The target is the HTH-type transcriptional regulator PuuR.

Target sequence: MKDAIFRAEIAQHLKSERQKKGLSLDKAAKLTGVSKAMLGQIEREESSPTIATLWKIASGLETSFSAFFADKPDLCASERVFPDDPRMKINTLFPFQADTGLEVFEITLSDRHQQLSSAHSIGVIEHIHVIKGELQVFFDQQWHLLKQGDSIRFYSDQPHGYEALSETAVFHNIISYPK

Starting binder sequence: SMSIKEKIEEAYRLVKEAADEVVRKDPKFKEAFRPILVRFERLIRFGDPEITLQALEEFLGWLRQHIEENR

Computed backbone of the complex, before any changes:
């Protein structure tokens, strides 16, 4: 069932767009150039479309290709630990919302943990505010010291990282994704 | 053997390469893929690692199928 993750999302969006526009499967087939049988199979989650087929559907229904995949934050937990490091605990304060383009986390680093990350997508911005302890943040090829109550903003589309300079550091991270 | 974190990093690197190849041949996909790549950025940072790896591999396979079909 490896391809089930997007199959349901595609089916739900296709059905929603078709019903919103008052289209039968037959009328949708006419508009998209995708057979009525194929559209039905997609809506019933019996088939996953190719990229080319999905593009035809998006174009014919006048919806965006990315709308079939975007704005589904249900894969994120409200609280978790990084897969291979329990010394970084992440608690979701505000889940991602497409309207704002933001998500907000409370992050706890324990045992003086250092977490290094590779570059994110171009234009992602992180806004850090230290709640407890002392933290340093790596970006622009240098470490930047933050004390409790300090804030800093940086583009995270570069190598970056965080390190607790006290036994425990707690900070809020407001992450902005460009449109 | 690679850790799940290492597998995720490699899968995402491959996704970006395949997406760039699709975009080079057909620039309309640049903006179409942008929100999907942002979603992967969020999943990589904060998603369940096994689900994240599965989603990356699924999308990579999808991109590669498209590249092959449009050689």
């Amino acid at each position: 069932m490896k391809d089930a993750i997007f199959r349901a999302e595609i089916a739900q969006h296709l059905k929603s767009e078709r019903q919103k526009k008052g289209l039968s499967l037959d009328k949708a087939a006419k508009l998209t150039g995708v057979s009525k049988a194929m559209l039905g199979q997609i809506e019933r989650e019996e088939s996953s479309p190719t990229i080319a087929t999905l593009w035809k559907i998006a174009s014919g229904l006048e919806t965006s290709f990315s709308a079939f995949f975007a704005d589904k934050p249900d894969l994120c937990a409200s609280e978790r630990v990084f897969p291979d490091d329990p010394r970084m605990k992440i608690n979701t304060l505000f889940p991602f919302q497409a309207d704002t383009g933001l998500e907000v986390f409370e992050i706890t680093l324990s045992d003086r943990h250092q977490q290094l990350s590779s570059a994110h997508s171009i234009g992602v911005i992180e806004h850090i505010h230290v709640i407890k302890g002392e933290l340093q943040v790596f970006f622009d090829q240098q470490w930047h010291l933050l004390k409790q109550g300090d804030s800093i903003r940086f583009y995270s589309d570069q190598p970056h990282g965080y390190e607790a300079l006290s036994e425990t550091a707690v900070f809020h991270n407001i992450i902005s994704y460009p449109k | 053997s690679m850790s799940i974190k290492e597998k995720i990093e490699e899968a995402y690197r491959l996704v970006k390469e395949a997406a760039d190849e699709v975009v080079r041949k057909d620039p309309k996909f640049k903006e179409a893929f942008r929100p999907i790549l942002v979603r992967f950025e969020r999943l990589i940072r904060f998603g369940d690692p096994e689900i994240t790896l599965q989603a990356l591999e699924e999308f990579l396979g999808w991109l590669r199928q498209h590249i092959e079909e449009n050689r």

All structures and effects described here are computed predictions, and none has been confirmed by experiment.

The first candidate combines Y12->R + A55->L + W62->M, and predicted affinity increases. In the binder's first helix, R12 trades a hydrogen bond to target S121 for one to the backbone of target A119. In the third helix, L55 rests against target I5 and F6, which alanine only grazes, while M62 keeps just target I51 and F69 from tryptophan's broader footprint. Fuller hydrophobic packing at position 55 is a plausible benefit, but no substitution can be credited alone. All three carry forward as the running best.

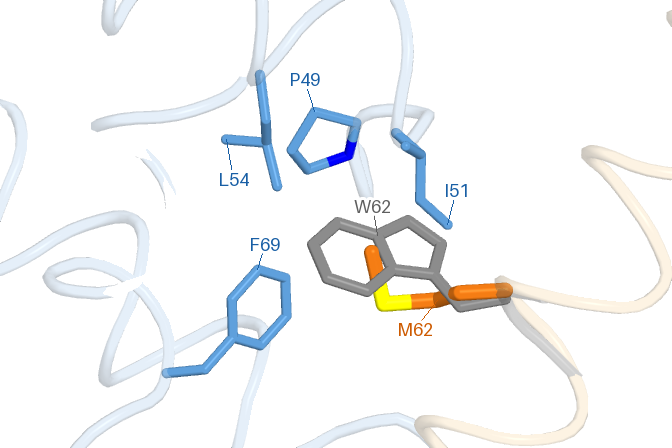
W62->M near target P49, I51, L54 and F69, with the old side chain gray, the new one orange and target residues blue. In every panel, a dashed line is a polar contact in that particular model; the text follows the consensus of the predictions, so the two can differ.

With F46->Y in the binder's second helix, predicted affinity is essentially unchanged. Phenylalanine lies against target M88, I90 and F105, whereas tyrosine meets target S121, Y177 and P178 in a shifted pose, and binder V38 loses target Y177. The hydroxyl may suit the original hydrophobic patch poorly, with the new contacts compensating. F46 stays.

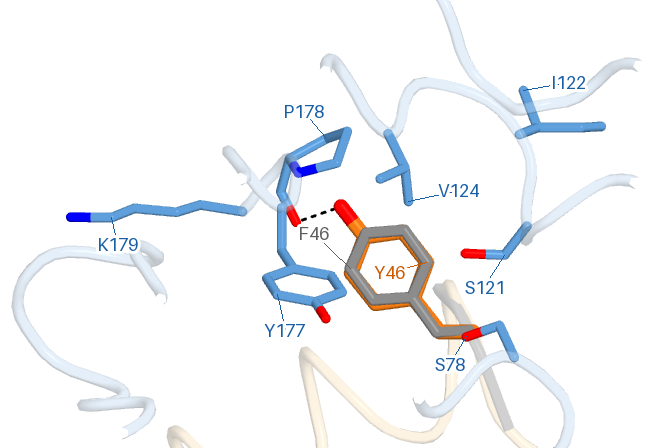
F46->Y with target S121, Y177 and P178, the old binder overlaid on the new pose.

M62->D brings a large predicted loss. Binder M62 sits against target I51 and F69, and with aspartate the complex can no longer be modelled reliably. A short, charged side chain would probably give up its water here without finding a polar partner, a cost that neither methionine nor tryptophan faces.

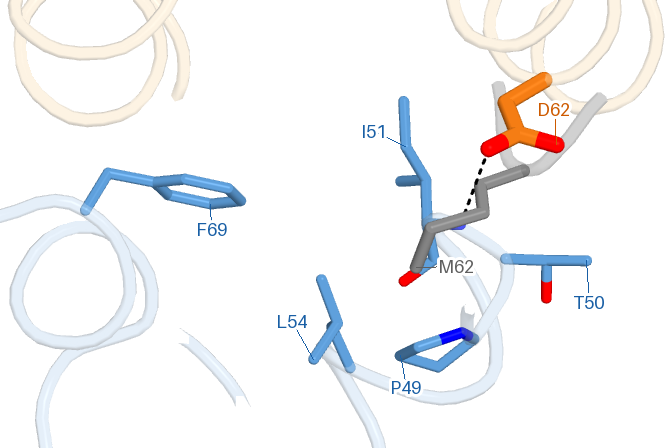
M62->D beside target I51, L54 and F69.

For R34->H + Q54->K + L55->N, predicted affinity falls. Binder R34 touches target F96 and K179 and hydrogen-bonds to the backbone of target Y177, while histidine holds no consistent contact. K54 exchanges packing on target K2 and I5 for a salt bridge with target D3. N55 still meets target I5 and F6, but offers them a polar amide. Either the lost arginine contacts or the poorer hydrophobic match could outweigh the new salt bridge.

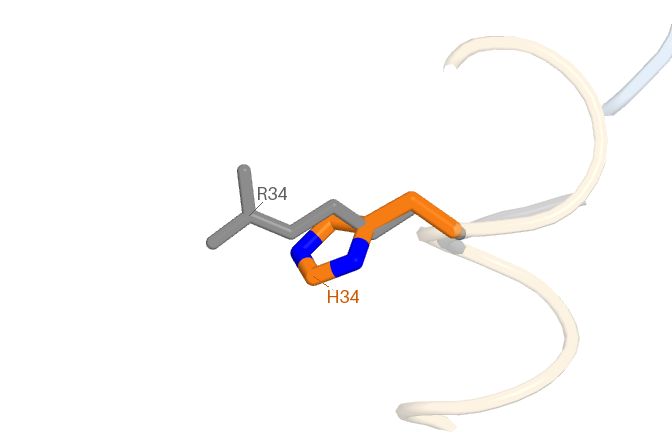
R34->H, with no target residue near enough to be drawn.

R42->N has a neutral predicted effect. In the binder's second helix, arginine forms salt bridges with target D71 and E103 and lies against target F105. Asparagine makes no lasting contact, and the pose moves. The contacts do not explain why so much can be lost at no apparent cost, and R42 is retained.

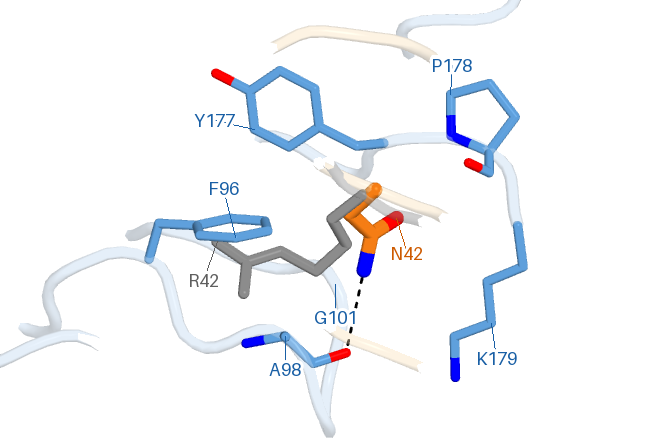
R42->N near target F96, Y177 and P178, the old binder overlaid on the new pose.

The candidate R12->Q + K28->Q + L55->K leaves predicted affinity about level. Binder Q12 loses the bond to target A119, while Q28 leans on target W55 as lysine does. K55 keeps contact with target I5 and F6 and adds salt bridges to target E9 and D71, as suits a long carbon chain with a charged tip. Meanwhile, binder L63 gains target I51, but R39 loses its salt bridge to target E9, and binder F40 and F59 leave target F6. Gains and losses may cancel, and the running best stands.

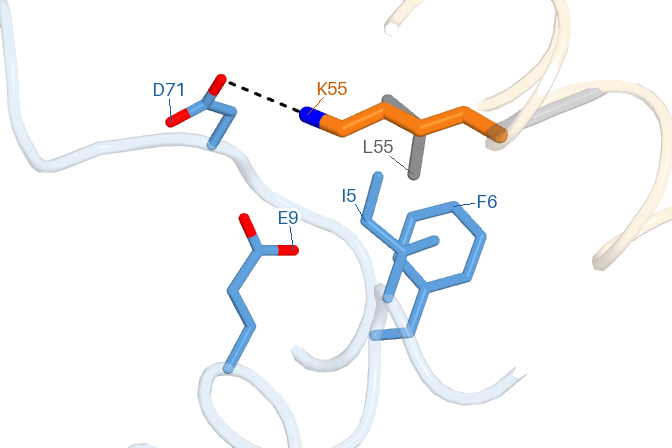
L55->K with target I5, F6, E9 and D71.

E58->I is expected to hurt. From the binder's third helix, glutamate hydrogen-bonds to the backbone of target I5 and F6. Isoleucine touches target K2, D3 and F6 but cannot make those bonds, and binder Q54 and F59 lose contact with target I5 and F69, respectively. The carboxylate probably satisfies exposed backbone amides near the start of the target's helix, a job that hydrophobic bulk cannot do.

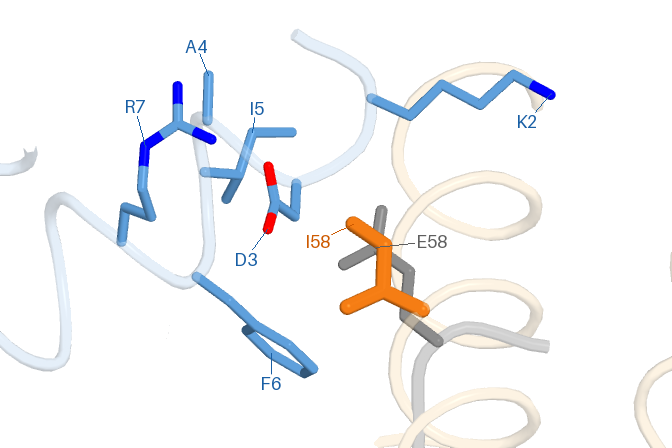
E58->I beside target K2, D3, I5 and F6.

Predicted affinity decreases with K28->Q + A32->E + F33->L, all in the binder's second helix. Q28 preserves contact with target W55. E32 keeps alanine's packing on target W55 and F65 and adds hydrogen bonds to target F65 and S66, while binder R34 gains bonds to the backbone of target P178 and K179. L33, however, scarcely reaches target F65, which phenylalanine contacts well. Lost aromatic packing or a charge placed against aromatic rings may be responsible, and the extra hydrogen bonds do not make up the difference.

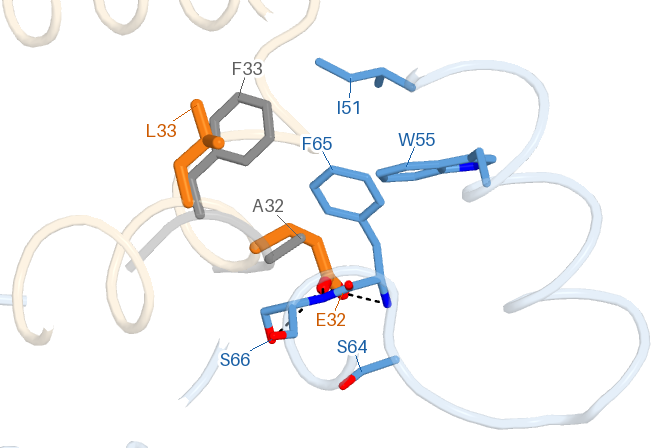
A32->E + F33->L near target W55, F65 and S66.

After R39->A, predicted affinity falls sharply. This arginine in the binder's second helix pairs with target E9, hydrogen-bonds to the backbone of target F69 and lies against target D71. Alanine has neither the reach nor the charge for this, and no trustworthy binding pose emerges. R39 therefore appears to be a polar anchor.

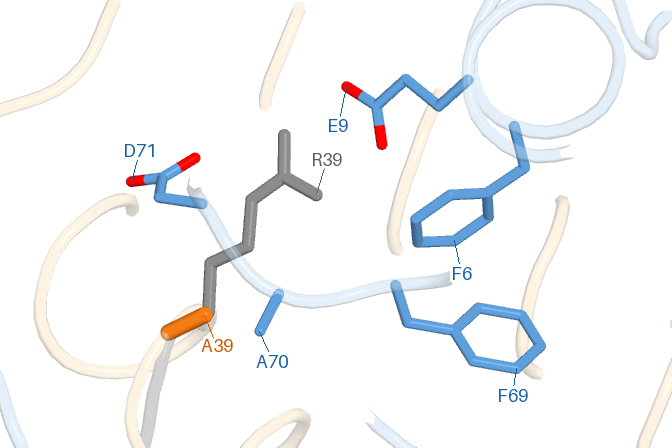
R39->A with target E9, F69 and D71, the variant overlaid on the earlier pose.

F29->Y makes no appreciable difference to predicted affinity. Both rings contact target I51 and W55, so the hydroxyl seems tolerated without adding an interaction. Nearby, binder L63 picks up target I51 while binder A32 loses target W55. The running best keeps F29.

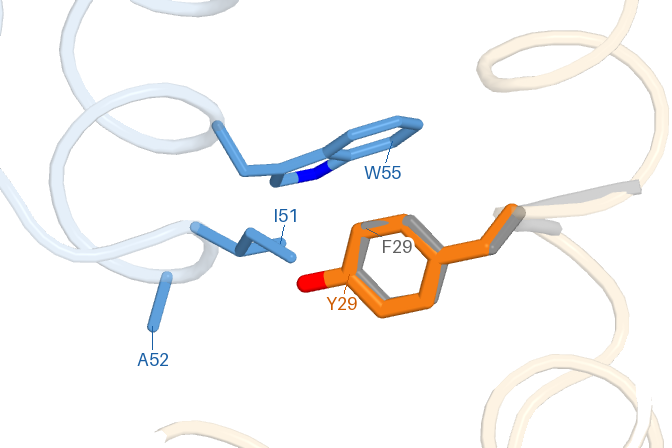
F29->Y beside target I51, A52 and W55.

The predicted effect of F59->Q is strongly negative. In the binder's third helix, phenylalanine contacts both target F6 and F69, whereas glutamine reaches only F6. Binder M62 now touches target F6 as well, without rescuing the result. A polar amide is probably a poor replacement for a ring that links two aromatic residues of the target.

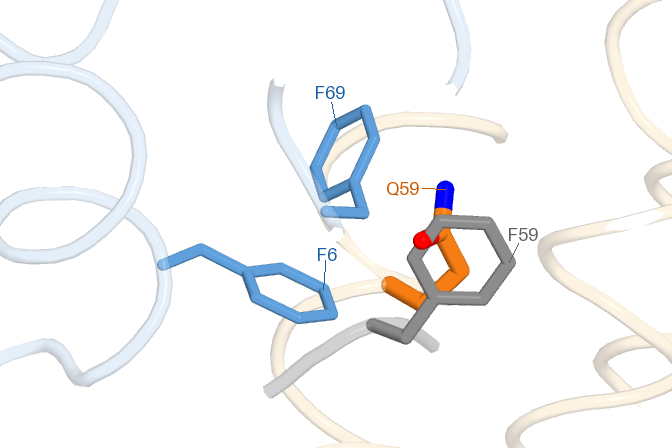
F59->Q with target F6 and F69.

Combining F29->M + R34->Y + I36->F produces a steep predicted loss. In the running best, F29 contacts target I51 and W55, R34 bonds to the backbone of target Y177, and I36 nestles against target F65, S66 and F69. The candidate's placement is too uncertain for its contacts to be read. Crowding at position 36, loss of the ring at 29 and loss of the arginine are all possible causes that cannot be separated.

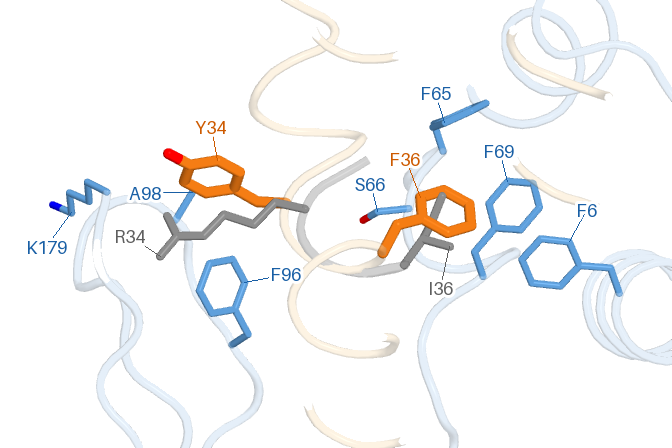
R34->Y + I36->F near target F65, F69, F96 and K179.

Predicted affinity holds steady with E41->Y. Binder E41 hydrogen-bonds to target S121 and rests on target Y177, and tyrosine keeps only the latter contact. Binder Q54 also gains a bond to the backbone of target K2. Neither the negative charge nor the bond to S121 seems essential, but with no advantage to the change, E41 stays.

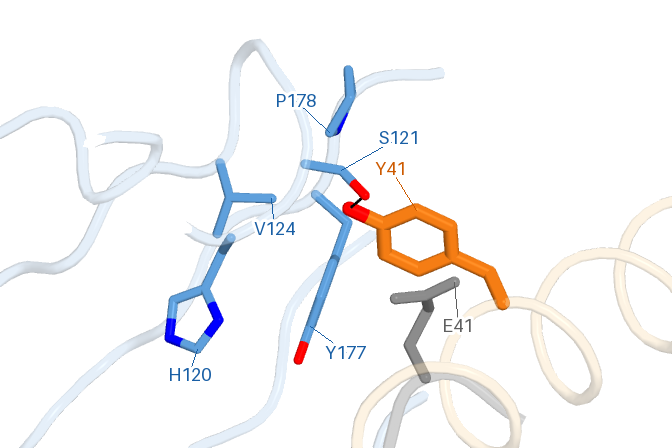
E41->Y near target H120, S121 and Y177.

R42->Y likewise yields no clear predicted gain or loss. The salt bridges to target D71 and E103 give way to a hydrogen bond with target R80 as the pose shifts. Binder L63 gains target I51, and binder F59 loses target F6. Together with the asparagine result, this suggests that the binder can resettle around quite different side chains at position 42. Arginine remains in place.

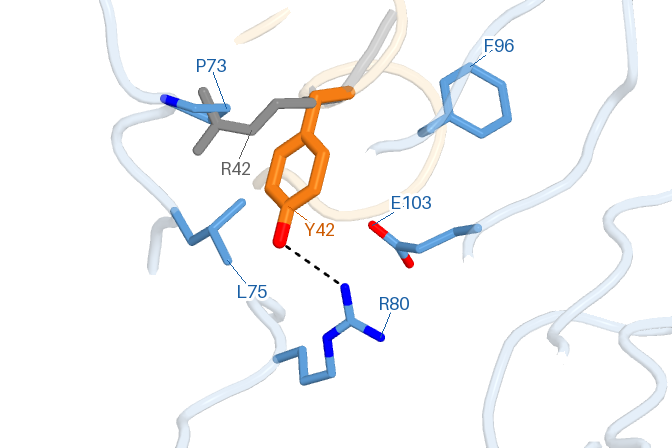
R42->Y with target R80, F96 and E103, the old binder overlaid on the new pose.

With R45->A, predicted affinity rises. This arginine in the binder's second helix packs against and hydrogen-bonds to target H120 and forms a salt bridge with target E126, while alanine only brushes H120. Binder R42 gains contact with target Y177. The lost contacts do not explain the gain, though confining and desolvating a long, charged side chain may cost more than its bonds return. A45 joins the running best.

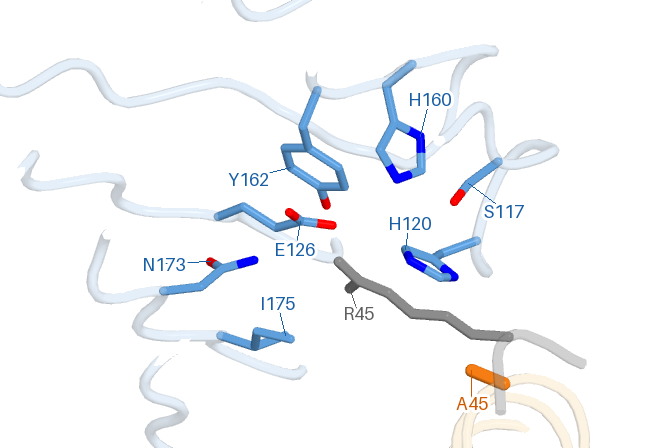
R45->A near target H120, E126 and I175.

E41->G, made on the new running best, gives a predicted loss. Here glutamate lies against target S121, while glycine hardly reaches S121 or Y177, although binder L63 gains target I51. Since tyrosine is tolerated at this position in the earlier background, the likelier causes are the missing side chain and glycine's tendency to loosen a helix, rather than the missing charge.

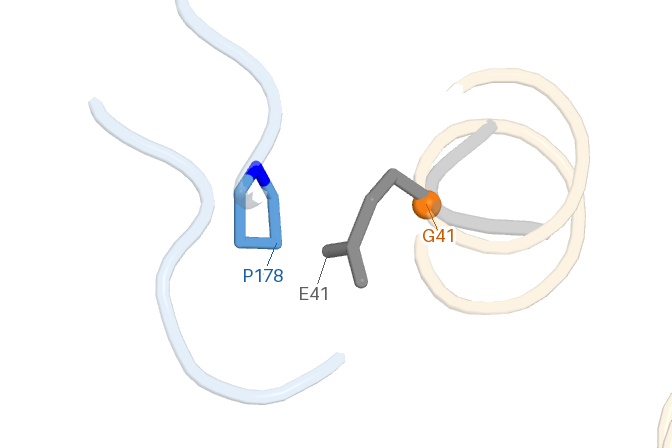
E41->G near target P178.

The best design overall carries Y12->R + R45->A + A55->L + W62->M. It shows a large predicted gain over the starting binder, and its interface is modelled with confidence.

Final binder sequence: SMSIKEKIEEARRLVKEAADEVVRKDPKFKEAFRPILVRFERLIAFGDPEITLQLLEEFLGMLRQHIEENR

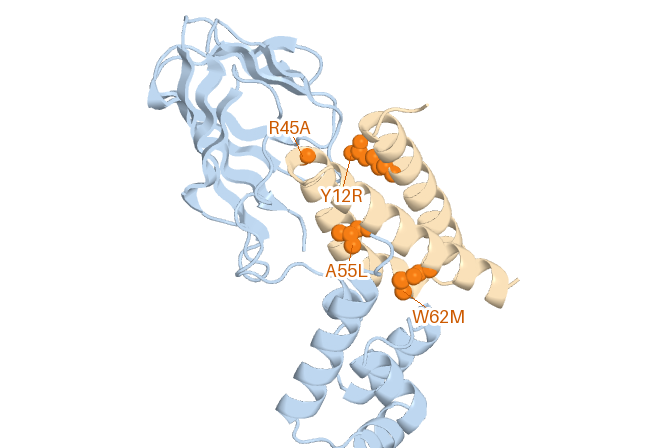
The final complex, with the target pale blue, the binder pale orange and side chains that differ from the start as orange spheres.

For this target, the predictions favor a binder whose second and third helices cover the hydrophobic surface formed by target I5, F6, I51, W55, F65 and F69. Binder position 59 is best kept aromatic and position 62 nonpolar, while position 29 accepts phenylalanine or tyrosine. A32, F33, I36 and L55 also line this surface, though the evidence for each comes only from combined substitutions. Two polar anchors are favored: binder R39, which engages target E9 and the F69 backbone, and binder E58, which meets the backbone of target I5 and F6.

Toward the target's strands and adjoining loops, the predictions are more permissive. Binder positions 41, 42 and 46 tolerate tyrosine, and position 45 does better with alanine than with arginine despite the lost salt bridge. The changes to avoid are aspartate at 62, a polar amide at 59, removal of either anchor and glycine at 41. Extra hydrogen bonds or salt bridges do not by themselves promise higher predicted affinity.